# A nanobody against a clostridial MarR protein

The surface this nanobody covers is mostly helical, with a little adjoining loop, and it mixes nonpolar side chains with charged ones. It belongs to the regulatory protein MarR from Clostridia, and the sequence used may represent just one domain.

Target sequence: MLNKRQIMIELDGLFQKVVKEENCQFKELLHENITPAQFMLLKLICHKAECKAADIAQILEVSPAAATNMLERLYKNGWIERGRSEKDRRVVWLKLTPSGKELLTDVEARRIDLMLERFKNVTEEEMVFIKKIFLNVLNNMKPD

Starting nanobody (VHH): EVQLVESGGGLVQAGGSLRLSCVASGINFDKGLMAWYRQPPGNERDWVATIYRGDTTYADSVKGRFTVSRDNAKNTLYLQMNSLEPEDTATYYCWDYFFDIWGQGTLVTVSS

The predicted pose of the binder on its target:
């Protein structure tokens, strides 16, 4: 009969399908002229204290030119602000504007609402159980 | 640039208390999910506690004895450990979900 290995093969396939559908829904949520990459960059700037332009290239593992192009689009849309350090003019700091913060908050809230609709037939008890499973899986991960 | 540094570990007698600190550099501390893990000698890393915006959850083995909190002004995550038992002996790590980074750990030894 079915064993843990067979169940894991099925879960792996189902997980990949769910992620694919979530990415599709996320792109639809962002149809107001922001790409998933640009949205991820807003999140990075939000989460990184004292964010600098050099940090973006390093963290995303992209060329400095690619990072600059991504940042220019965010700046042109009014979602980030930037400046040069008076002590070292090679340093460019980054910060979300109020508009950028509002966009990030709004998109994240709408994403949660969409996920809640997809989980409408899943009970709260079942959601807590899934959370516990993921925490157990994280316990098995090795440190970097 | 993004870094976590744990401290506060040491040798303590069973029944005692200890408070661990995790100082975060380069992270907007109040925005993210963070957790404490521990690795007993010769064993795998175990989840201990998670904090997200003020919501906390704990592993069953530490509920009622351990409390996670944070001080956003100091960018510091705390783990208050009371009623320590020898089984709590481990290297304790703090973890940031968004950046998926770990500190280097701080060793806690609980002697009987």
């Amino acid at each position: 009969m079915l064993n843990k290995r067979q169940i894991m093969i099925e879960l792996d396939g189902l997980f990949q399908k769910v992620v694919k559908e979530e990415n599709c829904q996320f792109k639809e949520l962002l149809h107001e002229n922001i790409t998933p990459a640009q949205f991820m960059l807003l999140k990075l700037i939000c989460h990184k204290a004292e964010c600098k332009a050099a940090d973006i290239a390093q963290i995303l593992e992209v060329s400095p030119a690619a990072a600059t192009n991504m940042l220019e689009r965010l700046y042109k849309n009014g979602w980030i602000e930037r400046g040069r350090s008076e002590k070292d003019r090679r340093v460019v700091w980054l910060k979300l504007t109020p508009s950028g913060k509002e966009l990030l908050t709004d998109v994240e809230a709408r994403r949660i609402d969409l996920m809640l609709e997809r989980f409408k037939n899943v009970t709260e008890e079942e959601m807590v159980f899934i959370k516990k499973i993921f925490l157990n899986v994280l316990n098995n991960m090795k440190p970097d | 640039e993004v870094q976590l540094v744990e401290s506060g570990g040491g040798l303590v007698q069973a029944g005692g208390s200890l408070r661990l600190s995790c100082v975060a550099s380069g992270i907007n501390f109040d925005k993210g999910l963070m957790a404490w893990y521990r690795q007993p000698p010769g064993n795998e890393r175990d989840w201990v506690a998670t904090i997200y915006r003020g919501d906390t959850t704990y592993a069953d083995s530490v509920k009622g004895r351990f409390t996670v909190s944070r001080d956003n002004a100091k960018n510091t995550l705390y783990l208050q450990m009371n009623s320590l038992e020898p089984e709590d002996t481990a290297t304790y790590y703090c973890w940031d979900y968004f950046f998926d980074i770990w500190g280097q750990g701080t060793l806690v030894t609980v002697s009987s």

Every structure and outcome here comes from computation, and none has been measured. Residues are numbered sequentially along each chain, not by an antibody convention. Each round modifies the incumbent, the best design so far, and is judged against it. The starting design has no reliably predicted placement on the target.

## Round 1: N28Q

N28Q, in the binder's CDR1, is predicted to weaken binding. Glutamine keeps the amide and carries it one methylene farther out. Neither design settles into a dependable pose, so there are no contacts to explain the loss.

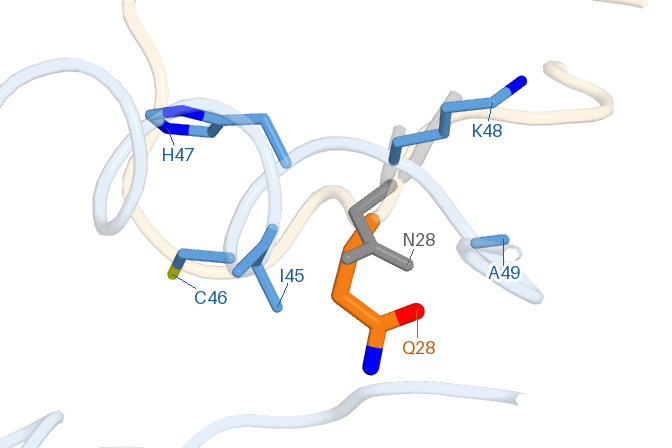
N28Q with target residues I45 to A49, showing the old side chain in gray, the new one in orange and the target's residues in blue. Here and below, any dashes link polar atoms that lie close in one sampled model; some don't hold up in repeat predictions, and the text doesn't count them.

## Round 2: N28T+F98R

The pair N28T+F98R is computed to be unfavorable. It puts a short, branched side chain in CDR1 and swaps an aromatic ring in CDR3 for a positive charge. The placement remains uncertain, and we cannot divide the blame between the substitutions.

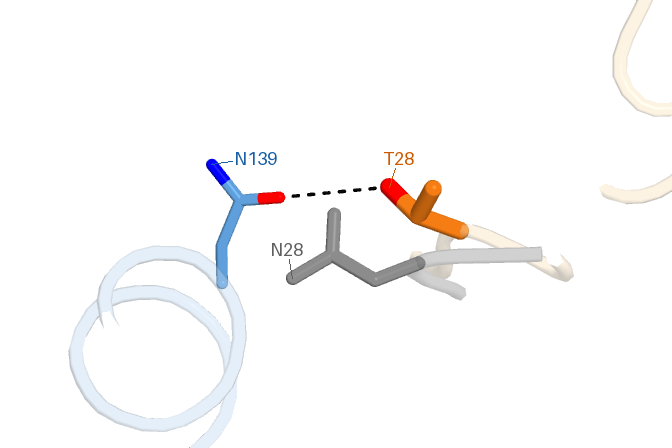
N28T with target N139, the old binder superposed on the new pose.

## Round 3: N28W

With N28W, the computed effect is unfavorable. A bulky indole replaces the small amide without giving the binder a definite seat, and the starting design stays the incumbent.

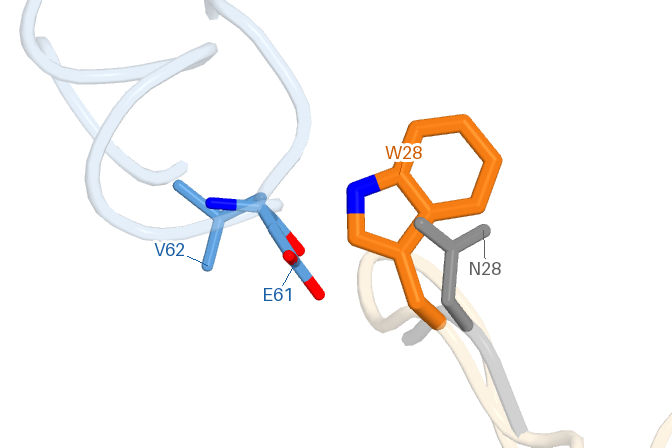
N28W with target E61 and V62, the old binder superposed on the new pose.

## Round 4: F98S

F98S is predicted to weaken binding. Serine strips a large nonpolar surface from CDR3, which might matter, but neither model is firm enough to say what that surface meets.

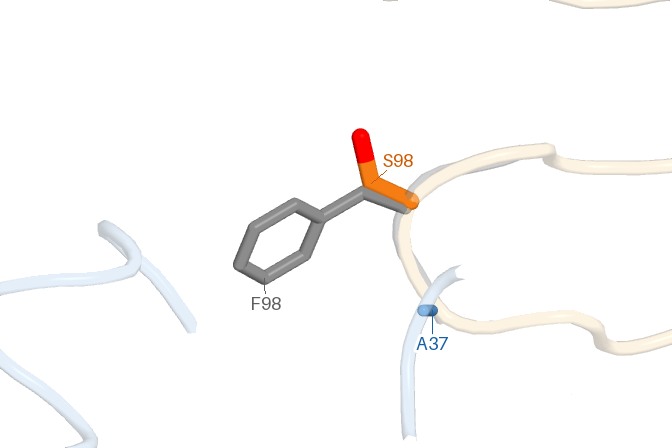
F98S with target A37, the old binder superposed on the new pose.

## Round 5: F98H

F98H is computed to be unfavorable as well. Histidine keeps a flat ring, though a smaller and more polar one. The pose is still unresolved, and the binder retains F98.

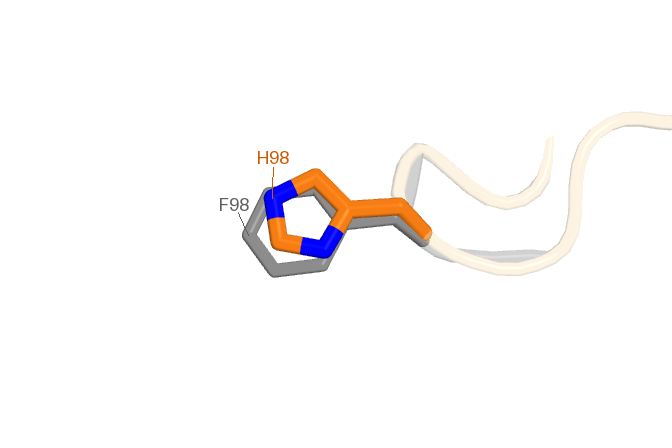
F98H, with the old binder superposed on the new pose and no target residue near enough to draw.

## Round 6: D100N

D100N, in CDR3, is predicted to strengthen binding and becomes the incumbent. It removes a negative charge while keeping nearly the same shape, and the binder now takes up a credible pose.

N100 itself only grazes target L138 and K142, too little to explain the gain. The neutral amide may be easier to place beside a leucine, or may change how CDR3 sits, but both ideas are inference.

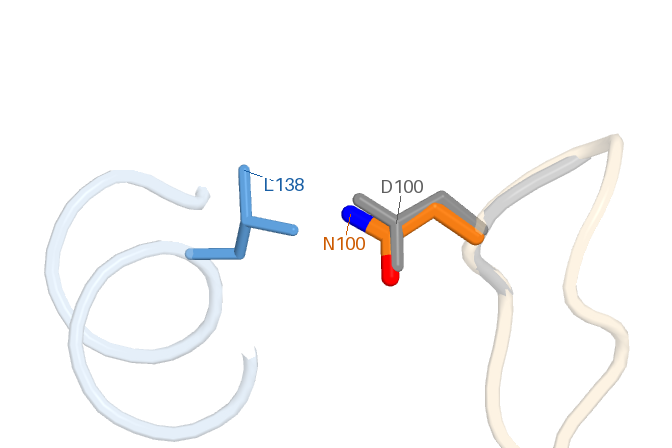
D100N with target L138, the old binder superposed on the new pose.

## Round 7: F98T

On this new background, F98T is computed to be unfavorable. The incumbent's F98 lies against target M40, K43, L44 and H47, and with threonine the pose becomes uncertain again.

Methionine, leucine, a lysine's hydrocarbon stem and a histidine ring make a good bed for a phenyl group. Serine, histidine and threonine all offer less nonpolar surface, which plausibly accounts for their losses.

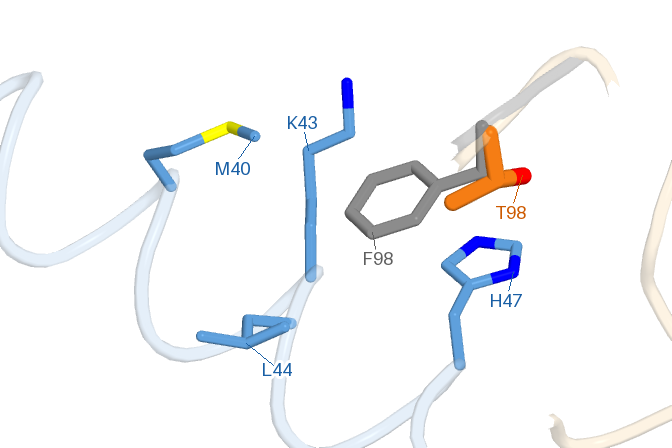
F98T with target M40, K43, L44 and H47, the variant superposed on the earlier pose.

## Round 8: F99L

Binding is predicted to weaken sharply with F99L. The binder's F99 rests on target L44, H47 and K48, right beside F98, whereas the leucine variant has no trustworthy placement. Leucine is hydrophobic too, so the site seems to need the reach or flat face of the ring.

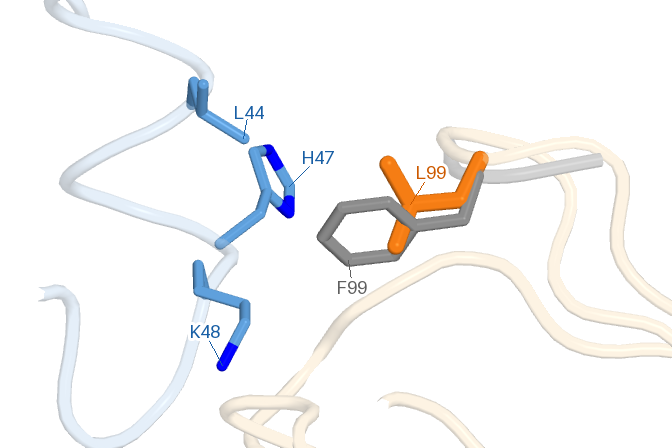
F99L with target L44, H47 and K48, the variant superposed on the earlier pose.

## Round 9: N28W

N28W, now tried with N100 in place, is computed to be strongly unfavorable. In the incumbent, N28 hydrogen-bonds to the backbone of target C46, makes a backbone-to-backbone hydrogen bond with H47, and sits against H47 and A49. With tryptophan, no clear pose survives.

Asparagine appears to have the right length and polarity to meet the backbone at this helix end. That would also fit the earlier loss with glutamine, which has the same amide on a longer arm.

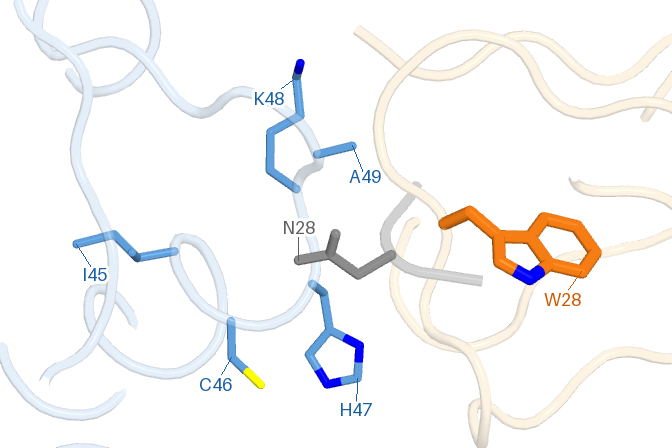
N28W with target residues I45 to A49, the variant superposed on the earlier pose.

## Round 10: K31W

The CDR1 substitution K31W is computed to be favorable and is carried forward alongside D100N. The binder's lysine packs only against target C46. Tryptophan keeps that contact and extends to target K101 and L104.

The indole thus bridges two helices, covering a leucine and probably the stem of a lysine. Removing a positive charge near target K101 may help too.

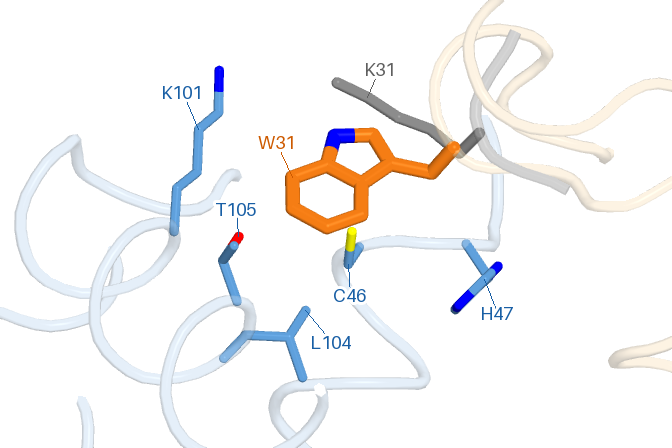
K31W with target C46, H47, K101, L104 and T105.

## Round 11: G32R

A large weakening of binding is predicted for G32R. The binder's G32, in CDR1, has no persistent contact with the target, yet arginine here leaves the whole placement in doubt. Lost contacts cannot explain that. A long cation may sit badly near this lysine-rich surface, or the loop may rely on glycine's backbone freedom.

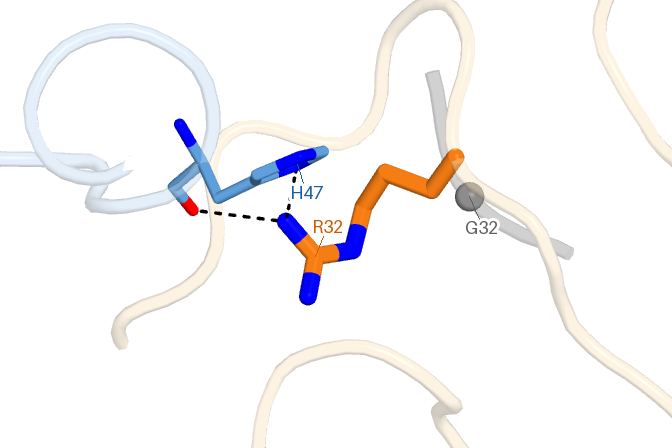
G32R with target H47.

## Round 12: G26E+N28K

Together, G26E+N28K are computed to be highly unfavorable. The incumbent's G26 forms a backbone-to-backbone hydrogen bond with target A49, while N28 bonds to the backbone at target C46 and H47. The variant has no convincing pose.

Long, charged side chains probably disturb this close approach of the two main chains, although the round does not isolate either substitution.

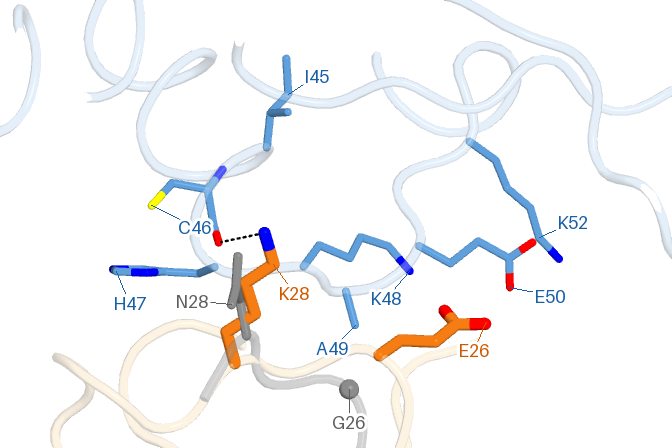
G26E+N28K with target residues I45 to E50 and K52.

## Round 13: Y97R

Y97R, in CDR3, is predicted to weaken binding greatly. The binder's tyrosine only brushes target K43 and H47, but with arginine the pose is no longer well defined. So little contact is at stake that the likelier cause is the new positive charge beside target K43.

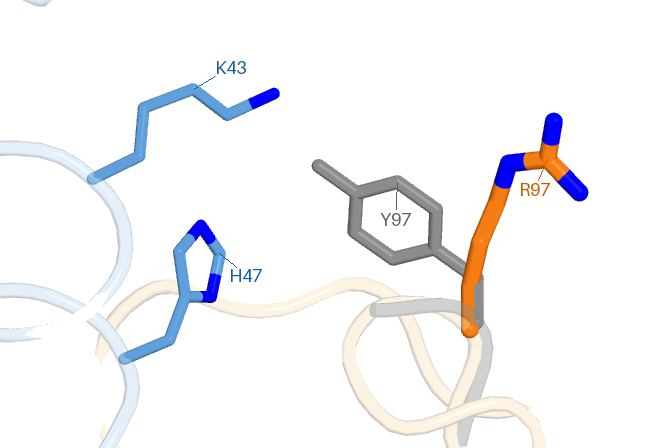
Y97R with target K43 and H47, the variant superposed on the earlier pose.

## Round 14: R53Q

R53Q, in CDR2, is computed to be essentially neutral. The arginine just reaches target T105, and glutamine makes no lasting contact, so the position seems to contribute little in this design. The incumbent keeps R53.

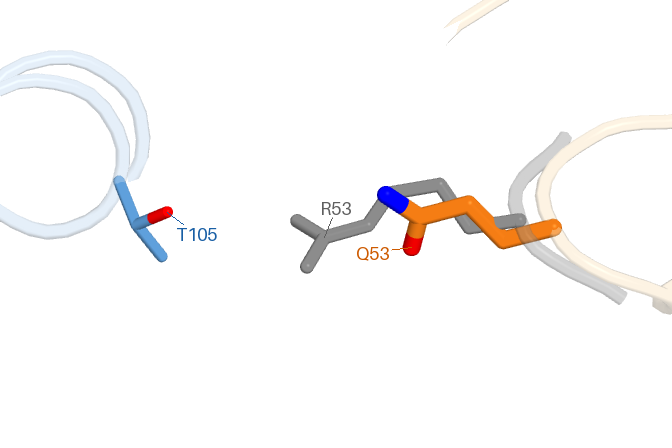
R53Q with target T105.

## Round 15: W95Y+Y97N

W95Y+Y97N is predicted to strengthen binding substantially, and both CDR3 substitutions join the incumbent. Y95 lies against target L135, as the tryptophan did. N97 gives up the tyrosine's glancing contacts with target K43 and H47 and makes no consistent ones of its own.

The gains appear elsewhere: binder W31 now also packs against target H47, and binder R53 forms a salt bridge with target E108. Two smaller side chains may let the nanobody settle more snugly, though neither can be credited alone.

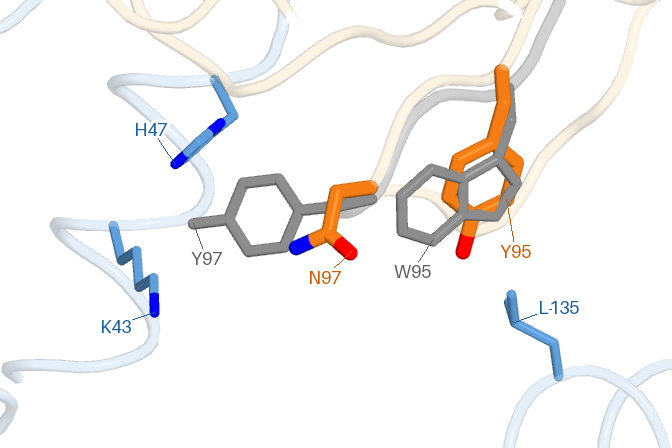
W95Y+Y97N with target K43, H47 and L135.

## Round 16: G32Y+F99Y

The combination G32Y+F99Y is computed to be unfavorable, so the incumbent stands. Where binder G32 only skims target H47, Y32 packs against K43, C46 and H47. Binder I27 also gains packing on H47, and binder D96 a hydrogen bond to it.

Against that, Y99 keeps target H47 but loses the contact F99 has with K48, and binder W31 loses H47. There is evidently room for a large residue at binder position 32, but the new contacts may displace better ones. Either substitution could be responsible.

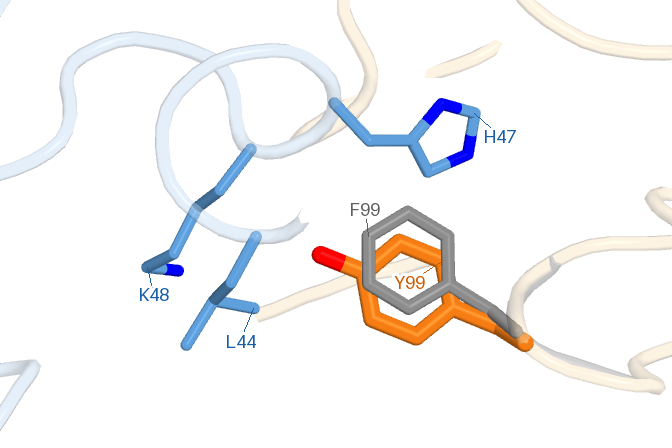
F99Y with target L44, H47 and K48.

## The resulting design

The best design overall is the one from round 15, carrying K31W+W95Y+Y97N+D100N. It is predicted to bind far more strongly than the start, with moderate confidence in the modelled interface.

Final nanobody: EVQLVESGGGLVQAGGSLRLSCVASGINFDWGLMAWYRQPPGNERDWVATIYRGDTTYADSVKGRFTVSRDNAKNTLYLQMNSLEPEDTATYYCYDNFFNIWGQGTLVTVSS

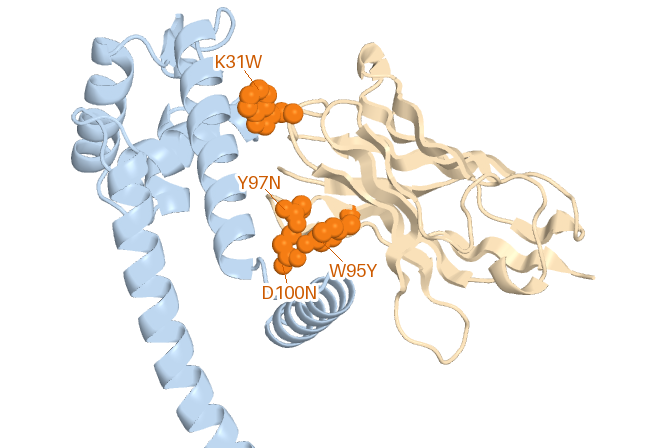
The whole final complex, with the target in pale blue, the binder in pale orange and the side chains that differ from the start as orange spheres.

## What this target wants

The predictions favor a binder built around target H47 and its neighbors. Binder G26 and N28 hydrogen-bond to the target backbone at C46, H47 and A49, and asparagine is preferred to everything tried at position 28. Phenylalanines at binder positions 98 and 99 cover target K43, L44, H47 and K48, while tryptophan at 31 spans from target C46 and H47 to K101 and L104.

Around this core, the favored design places binder Y95 and framework Y37 against target L135 and pairs binder R53 with target E108. It carries small, neutral asparagines at 97 and 100, although the benefit at 97 is seen only together with Y95.

The predictions argue against shrinking either phenylalanine, replacing N28, or putting arginine at binder positions 32 or 97. They also caution against adding contacts around target H47 at the expense of those the binder's aromatic rings already make.